# A helical minibinder against a cyclophilin-like domain

This site posed the problem of covering aromatic rings that lie among charged side chains. Burying a ring is generally favorable, but burying a neighboring charge without a partner is costly. The target was a cyclophilin-like domain-containing protein from Propionibacteriales, possibly just one domain of it, and the binder had 67 residues. All structures and effects on binding here were computed estimates, and none was measured.

Target sequence: MTSRWTGRLRPTRHLTVAVPAILLAACAQGPAGTQPIATEESGSPVPATPTTLQPSTSQPSTEDGDPVTTIRITIDDQVLTAQLANNPTAEDLAAQLPLNLSIRDFNRLEKVAKLPRPLTMEGVPAGDDPQINDLGYYAPSGDLVFYYGDVGYFDGIVRIGRFSAQDMGLIERQPDGRQIRIERG

Starting binder: MNLTDEELEAELRALLAKYAEEFGLPINPDIPEQATAVLAAMPSDNPDYWRLIYLYREWEQRERAKQ

A model of the two together, with the target as the first chain:
């Protein structure tokens, strides 16, 4: 009667095929190089009358509110940095910052801290196999996770950032109950 | 850990049912959905919080290995 457990036919498989982070990084490659001499004469950005509103090489054109790409974690007097992944779950974490959280060890593979609210799972894979030094999110419990050991694949894990090995080592040594402050970097 | 698969699932279901009732959540026989709902409502200083996460992750690993 309870075929659900044997089915593995979760309806989510149909929608959330692993969509890796969207890399709009846009790397419009190309524009960079004008170290040369630019007597290209188009120094004035156009003849005052903008006949062409193309956002081509002007990467810096009005990017107020650029996405958060790093976070900073303060533990006592030490500051650590993670690079955030480019996915909606990592953006949702950044939108809640700053946070003060208490971390503790779990299973001697990870440090965990419960978030004050869940992060979105839209636009990310249903599960993942995190690497050592990743920052992650575990959706079933709503935890932010610092992976210092190899935990394997679980549904509900999203990889949302990464630390240097040195910074993760400092996190690994913290006692249970250590308070941390997390801010946009 | 020396729980059989049946003992593991029985303890997992018992804890999920206990806390679903305590938190006023609907009973859902789908373990992943019920675990998510219960854990989201449970404070992390509840003495069963980490036990429940352990049982659920172990259950998932064993279910995957049966494929």
């Amino acid at each position: 009667m309870t075929s659900r457990w044997t089915g593995r036919l979760r309806p989510t498989r149909h929608l959330t095929v692993a969509v890796p982070a969207i890399l709009l990084a846009a790397c419009a490659q190309g524009p960079a190089g004008t170290q040369p001499i630019a007597t290209e004469e188009s120094g004035s950005p156009v003849p005052a009358t903008p006949t062409t509103l193309q956002p081509s090489t002007s990467q810096p054109s009005t990017e107020d509110g650029d996405p958060v790409t790093t976070i900073r974690i303060t533990i006592d007097d030490q500051v650590l940095t993670a690079q955030l992944a480019n996915n909606p779950t990592a953006e949702d974490l950044a939108a809640q910052l700053p946070l003060n959280l208490s971390i503790r060890d779990f299973n001697r593979l990870e440090k965990v801290a419960k978030l004050p609210r869940p992060l979105t799972m839209e636009g990310v894979p249903a599960g993942d196999d995190p690497q050592i030094n990743d920052l992650g999110y575990y959706a079933p419990s709503g935890d932010l996770v610092f992976y210092y050991g190899d935990v394997g694949y679980f549904d509900g894990i999203v990889r949302i950032g990464r630390f240097s090995a040195q910074d993760m080592g400092l996190i690994e040594r913290q006692p249970d109950g250590r308070q941390i402050r997390i801010e946009r970097g | 850990m020396n729980l059989t698969d049946e003992e593991l699932e029985a303890e997992l279901r018992a804890l999920l049912a206990k806390y679903a009732e305590e938190f006023g959540l609907p009973i859902n026989p789908d373990i992943p959905e019920q675990a998510t709902a219960v854990l989201a409502a449970m404070p992390s200083d509840n003495p069963d919080y980490w036990r429940l996460i352990y049982l659920y992750r172990e259950w998932e690993q064993r279910e995957r290995a049966k494929q």

At the start, the binder's helix 3 lay along the target's Phe106, Tyr138 and Phe154, while helix 2 rested on the target's Pro140. Each variant was built on the best design so far, called the template, and compared with it.

## The patch around the target's Phe106

The first swap, W50D, replaced a helix 3 tryptophan that lay against the target's Arg104, Phe106 and Val112. The predicted association improved greatly, and this variant became the template. Asp50 formed a salt bridge with Arg104 and still touched Phe106, so pairing the arginine's charge probably suited the spot better than covering it with a ring. The pose also shifted, bringing the binder's Glu9, Leu12 and Pro32 onto the target's Trp5 at the cost of some packing elsewhere.

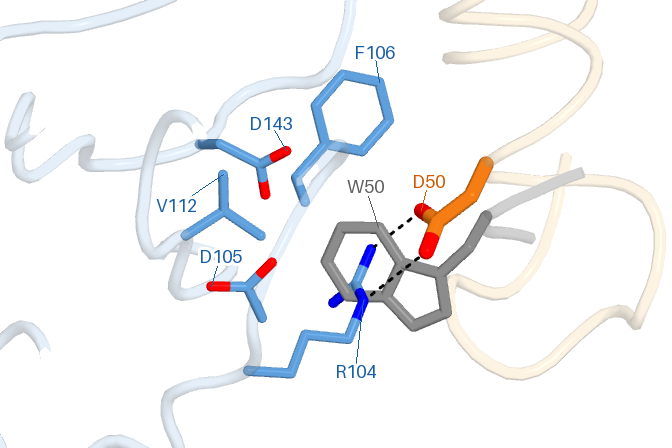
W50D, with the old side chain in gray, the new one in orange, and target residues including Arg104, Phe106 and Val112 in blue. These views use one predicted model apiece and draw its polar contacts as dashes; the text follows the consensus of the predictions, so the two can differ.

Y54L changed a tyrosine one turn further along, which touched the target's Asn107. The prediction placed it above the template, and it was carried forward. In a shifted pose, Leu54 reached the target's Phe106 as well as Asn107. A compact aliphatic side chain may have fitted against that ring more easily.

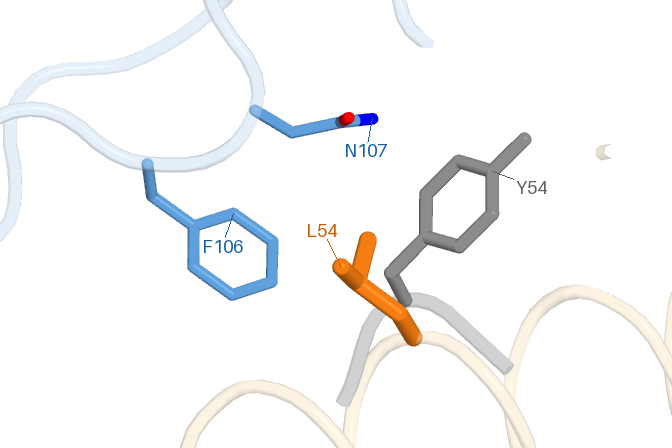
Y54L beside the target's Phe106 and Asn107.

## Helix 3 and the surface from Lys114 to Asp155

E60W replaced a glutamate that packed against the target's Phe154 and Asp155 and hydrogen-bonded to the Asp155 backbone, despite the nearby like charge. Binding was expected to be much weaker. Trp60 hydrogen-bonded to Asp155 but left Phe154, and the binder moved, separating its Thr36 from the target's Pro140 and its Tyr49 from the target's Lys114. The indole was probably too bulky for the original seating.

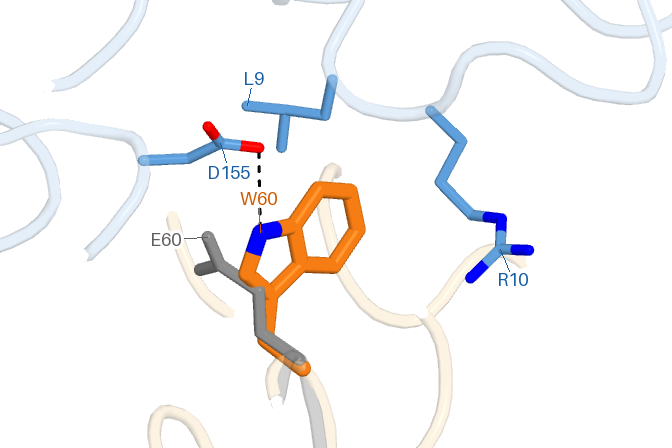
E60W with the target's Leu9, Arg10 and Asp155, the old binder laid onto the new pose.

R57T shortened an arginine that formed a salt bridge with the target's Glu110 and lay against its Tyr138 and Phe154. The modelled association deteriorated. Thr57 kept only Phe154, and the pose shifted, again lifting the binder's Thr36 off Pro140. Threonine presumably lacked both the reach and the charge needed here.

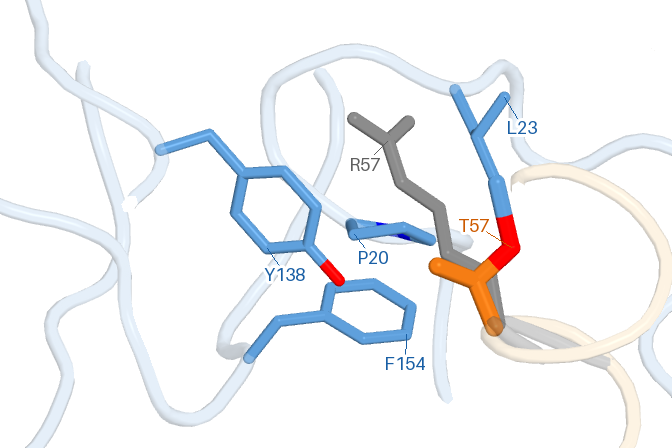
R57T with the target's Pro20, Leu23, Tyr138 and Phe154, the old binder laid onto the new pose.

E21A and Y49H came together. The binder's Glu21 had no stable target contact, while its Tyr49 hydrogen-bonded to the target's Lys114 and to the backbone of Ser141, against which it also packed. The pair was computed to outperform the template and replaced it. Ala21 made no lasting contact, and His49 only grazed the target's Arg104 and Ser141. The binder's Ile53 traded Ser141 for the target's Tyr138, while its Ser44 and Arg64 each lost a contact. These changes did not readily explain the gain, and neither swap could be credited alone.

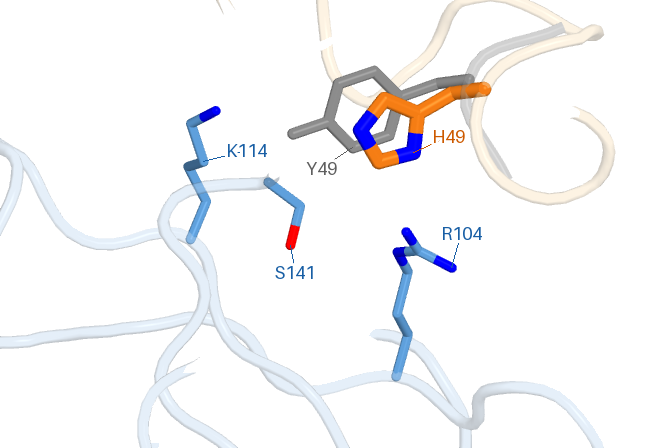
Y49H near the target's Arg104, Lys114 and Ser141.

R57M put an uncharged chain in place of the arginine that linked the target's Glu110, Tyr138 and Phe154. The model gave reason to expect weaker binding. Met57 covered both rings and added the target's Phe106, but the salt bridge was gone. Even new polar contacts from the binder's Gln61 and Arg64 did not compensate, suggesting that hydrophobic packing could not replace the charge pair.

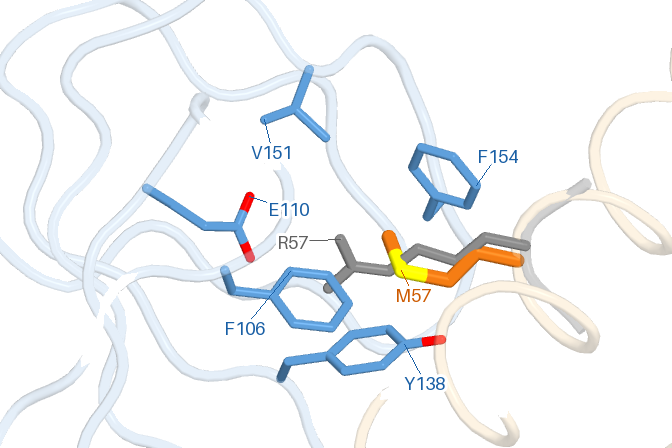
R57M among the target's Phe106, Glu110, Tyr138 and Phe154.

E60D and R64H altered both the glutamate on the target's Phe154 and Asp155 and an arginine that packed on the target's Tyr153 and hydrogen-bonded to its backbone. The predicted association worsened. Asp60 kept the backbone hydrogen bond but lost the packing, whereas His64 kept the packing but lost the hydrogen bond. Either shortening could have been responsible.

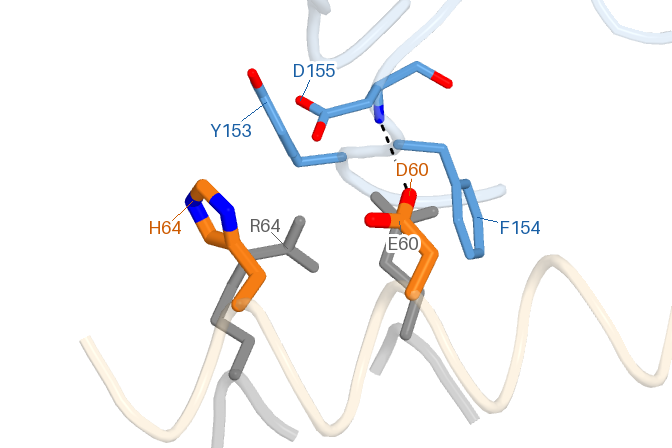
E60D and R64H beside the target's Tyr153, Phe154 and Asp155.

E60M removed the charge from the same glutamate, which lay on Phe154 and bonded to the Asp155 backbone. The calculation put this variant below the template. Met60 touched only Phe154, and the pose moved. Losing the hydrogen bond apparently outweighed any relief from charge repulsion.

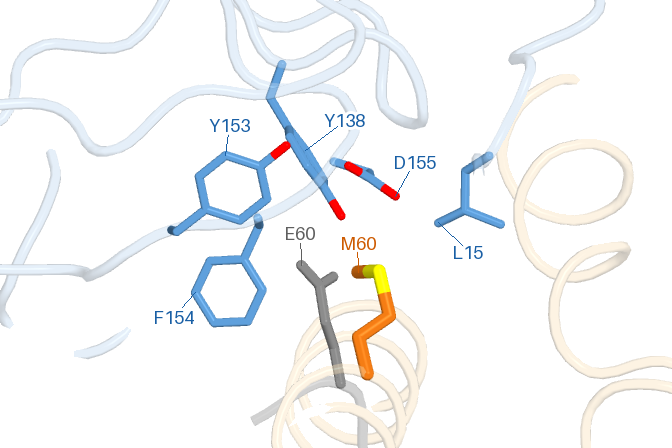
E60M with target residues including Tyr138, Phe154 and Asp155.

## The target's Trp5, Pro140 and central rings

D30Y changed a loop aspartate with a backbone hydrogen bond to the target's Trp5, and R57V accompanied it, replacing the arginine paired with the target's Glu110. Much weaker binding was predicted. The model could not place the binder reliably, so no new contacts could be read. Valine could not have kept the salt bridge, though the tyrosine may also have contributed.

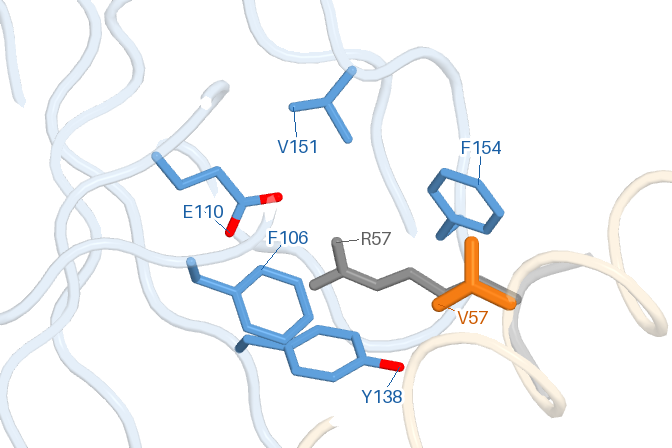
R57V laid onto the template's pose, near the target's Glu110, Tyr138 and Phe154.

I53L and E60Q changed the isoleucine on the target's Phe106 and Tyr138 and the glutamate on its Phe154 and Asp155. The association seemed to deteriorate in the model. Leu53 retained both rings and added the target's Ser141. Gln60 kept Phe154 and the Asp155 backbone bond, and gained a hydrogen bond to Tyr138. The contacts therefore left the decline unexplained, and either swap might have caused it.

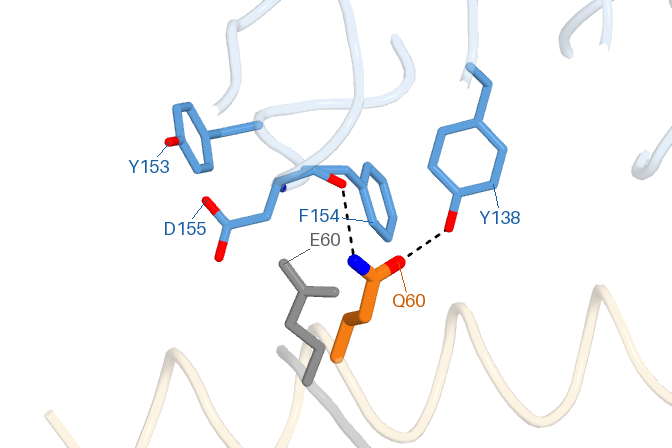
E60Q beside the target's Tyr138, Tyr153, Phe154 and Asp155.

D30N neutralized the loop residue whose backbone bonded to the target's Trp5. It came out about level with the template in the prediction and was not kept. Asn30 only brushed Trp5, suggesting that neither the charge nor that bond mattered much.

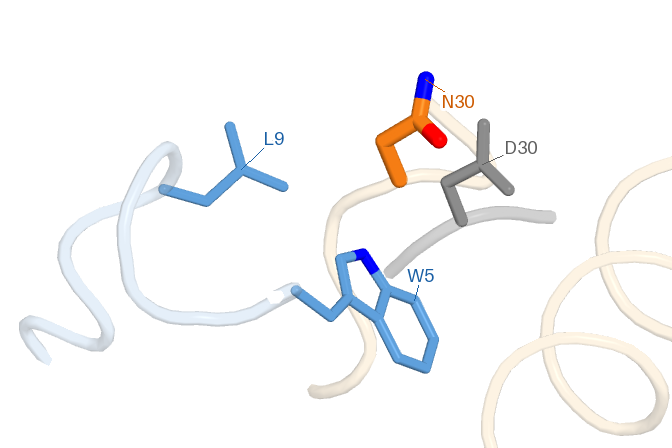
D30N near the target's Trp5 and Leu9.

E9Q and L39R replaced a helix 1 glutamate lying against the target's Arg4 and Trp5 and a helix 2 leucine on the target's Pro140. The pair was expected to weaken binding greatly. No trustworthy arrangement of the complex emerged. Arginine might have been a poor partner for the proline ring, but its effect was not separated from that of Gln9.

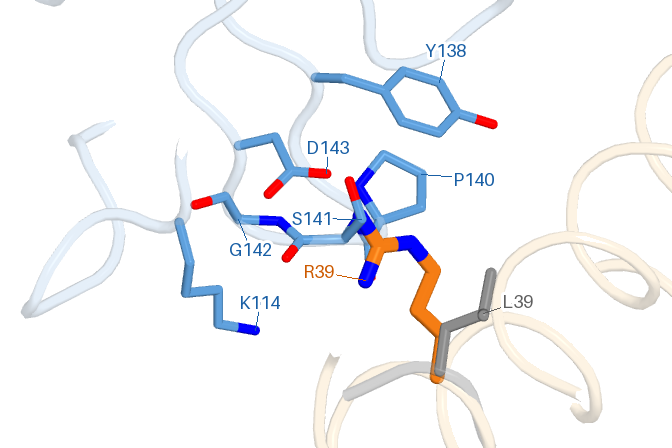
L39R laid onto the template's pose, near the target's Lys114, Pro140 and Ser141.

L39Y and R57K changed the leucine on the target's Pro140 and the arginine spanning its Glu110, Tyr138 and Phe154. The computed association fell off sharply. Yet Lys57 kept all of the arginine's partners, and Tyr39 stayed on Pro140, reached the target's Ser141 and hydrogen-bonded to Tyr138. The pose shifted, perhaps because of tyrosine's bulk or the loss of the flat guanidinium group, but the contacts did not account for the drop.

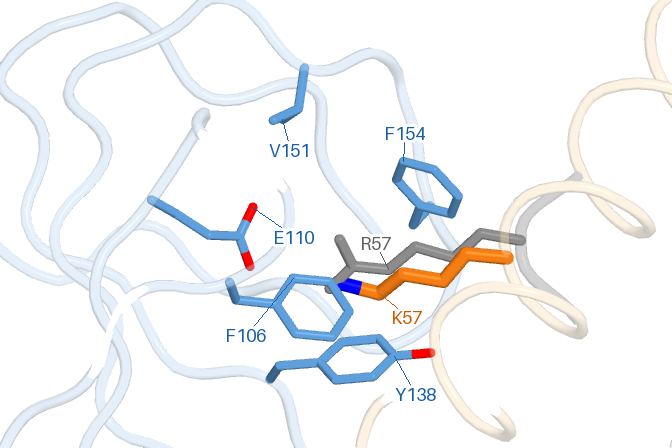
R57K among the target's Phe106, Glu110, Tyr138 and Phe154.

R57N placed a short amide where arginine had bridged to the target's Glu110 and covered its Tyr138 and Phe154. The prediction ranked it far below the template. The binder's placement became too uncertain to interpret. Asparagine offered neither positive charge nor much nonpolar surface, so it likely failed at both jobs.

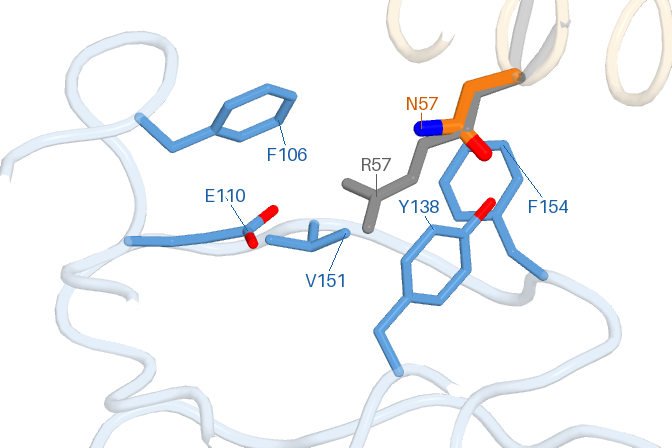
R57N laid onto the template's pose, near the target's Glu110, Tyr138 and Phe154.

E60R reversed the charge of the glutamate that sat on the target's Phe154 and close to its Asp155. There was reason, from the model, to expect much weaker binding. Arg60 did form a salt bridge with Asp155, but it lost the backbone hydrogen bond and the packing, and the binder shifted. Fit at this position seemed to matter more than opposite charge.

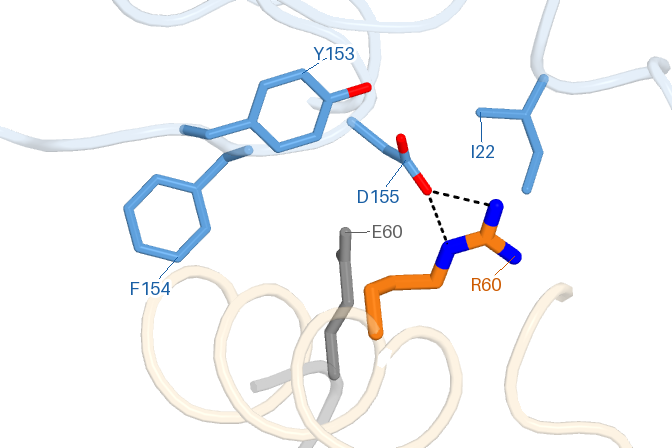
E60R with the target's Ile22, Tyr153, Phe154 and Asp155.

## Helices 1 and 2 and the target's Asn107

E33K reversed a helix 2 charge that had no persistent target contact. The predicted association held, and the template was unchanged. Lys33 found no partner either. The pose moved, putting the binder's Tyr56 on the target's Pro140 and taking its Glu9, Arg13 and Pro32 off the target's Trp5, which suggested that this Trp5 packing was dispensable.

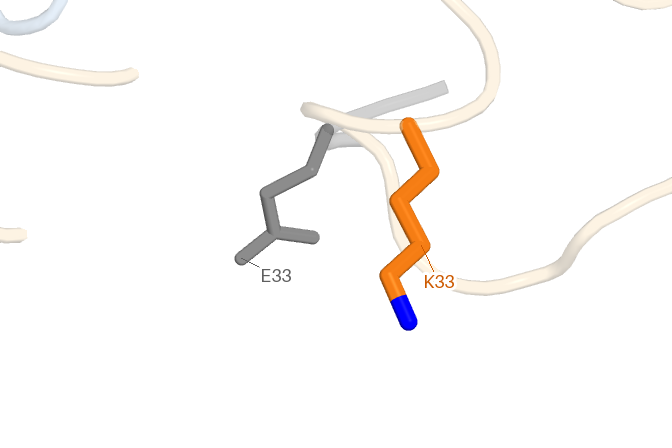
E33K, with the old binder laid onto the new pose and no target residue close enough to draw.

A10S changed a helix 1 alanine with no regular target contact, and L54I changed the leucine on the target's Phe106 and Asn107. The pair was computed to be roughly level with the template and was not adopted. Ser10 found no steady partner, and Ile54 kept the leucine's contacts, so either branched shape appeared to fit.

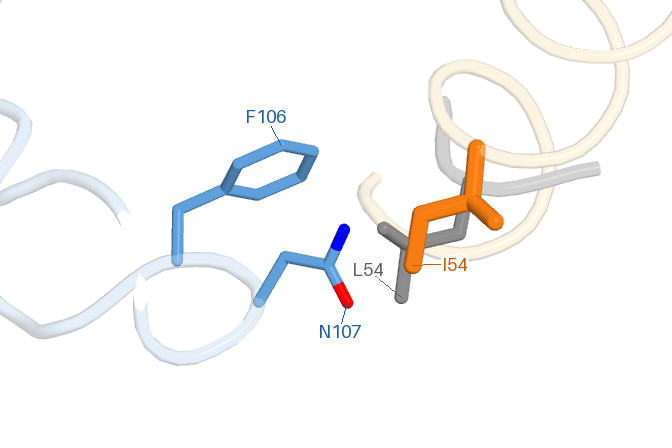
L54I beside the target's Phe106 and Asn107.

## What this target wanted from a binder

The best design carried E21A, Y49H, W50D and Y54L. It had a confidently modelled interface and was predicted to bind far better than the starting binder.

Final binder: MNLTDEELEAELRALLAKYAAEFGLPINPDIPEQATAVLAAMPSDNPDHDRLILLYREWEQRERAKQ

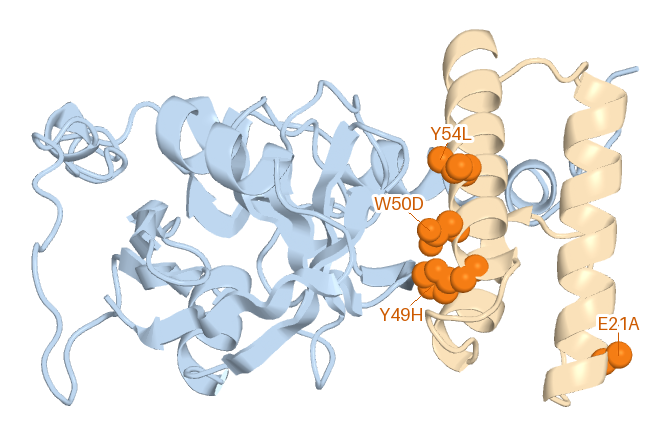
The final complex, with the target in pale blue, the binder in pale orange and the side chains that differ from the start as orange spheres.

The predictions favored an interface carried by helix 3. They preferred aspartate at binder position 50, paired with the target's Arg104, and a branched aliphatic residue at 54 against the target's Phe106, with the binder's Ile53 alongside. Position 57 did best with arginine, which both paired with the target's Glu110 and covered its Tyr138 and Phe154. Position 60 did best with glutamate, which lay on Phe154 and reached the target's Asp155 backbone despite the like charge.

The case for keeping the binder's Leu39, Ile53 and Arg64 was less certain, since each was changed only in a pair, and the same caveat applied to His49. The binder's contacts with the target's Trp5 looked secondary. The predictions argued against large aromatics at 50, 54 and 60, short or uncharged side chains at 57, and giving up the fit at 60 to relieve an apparent charge clash.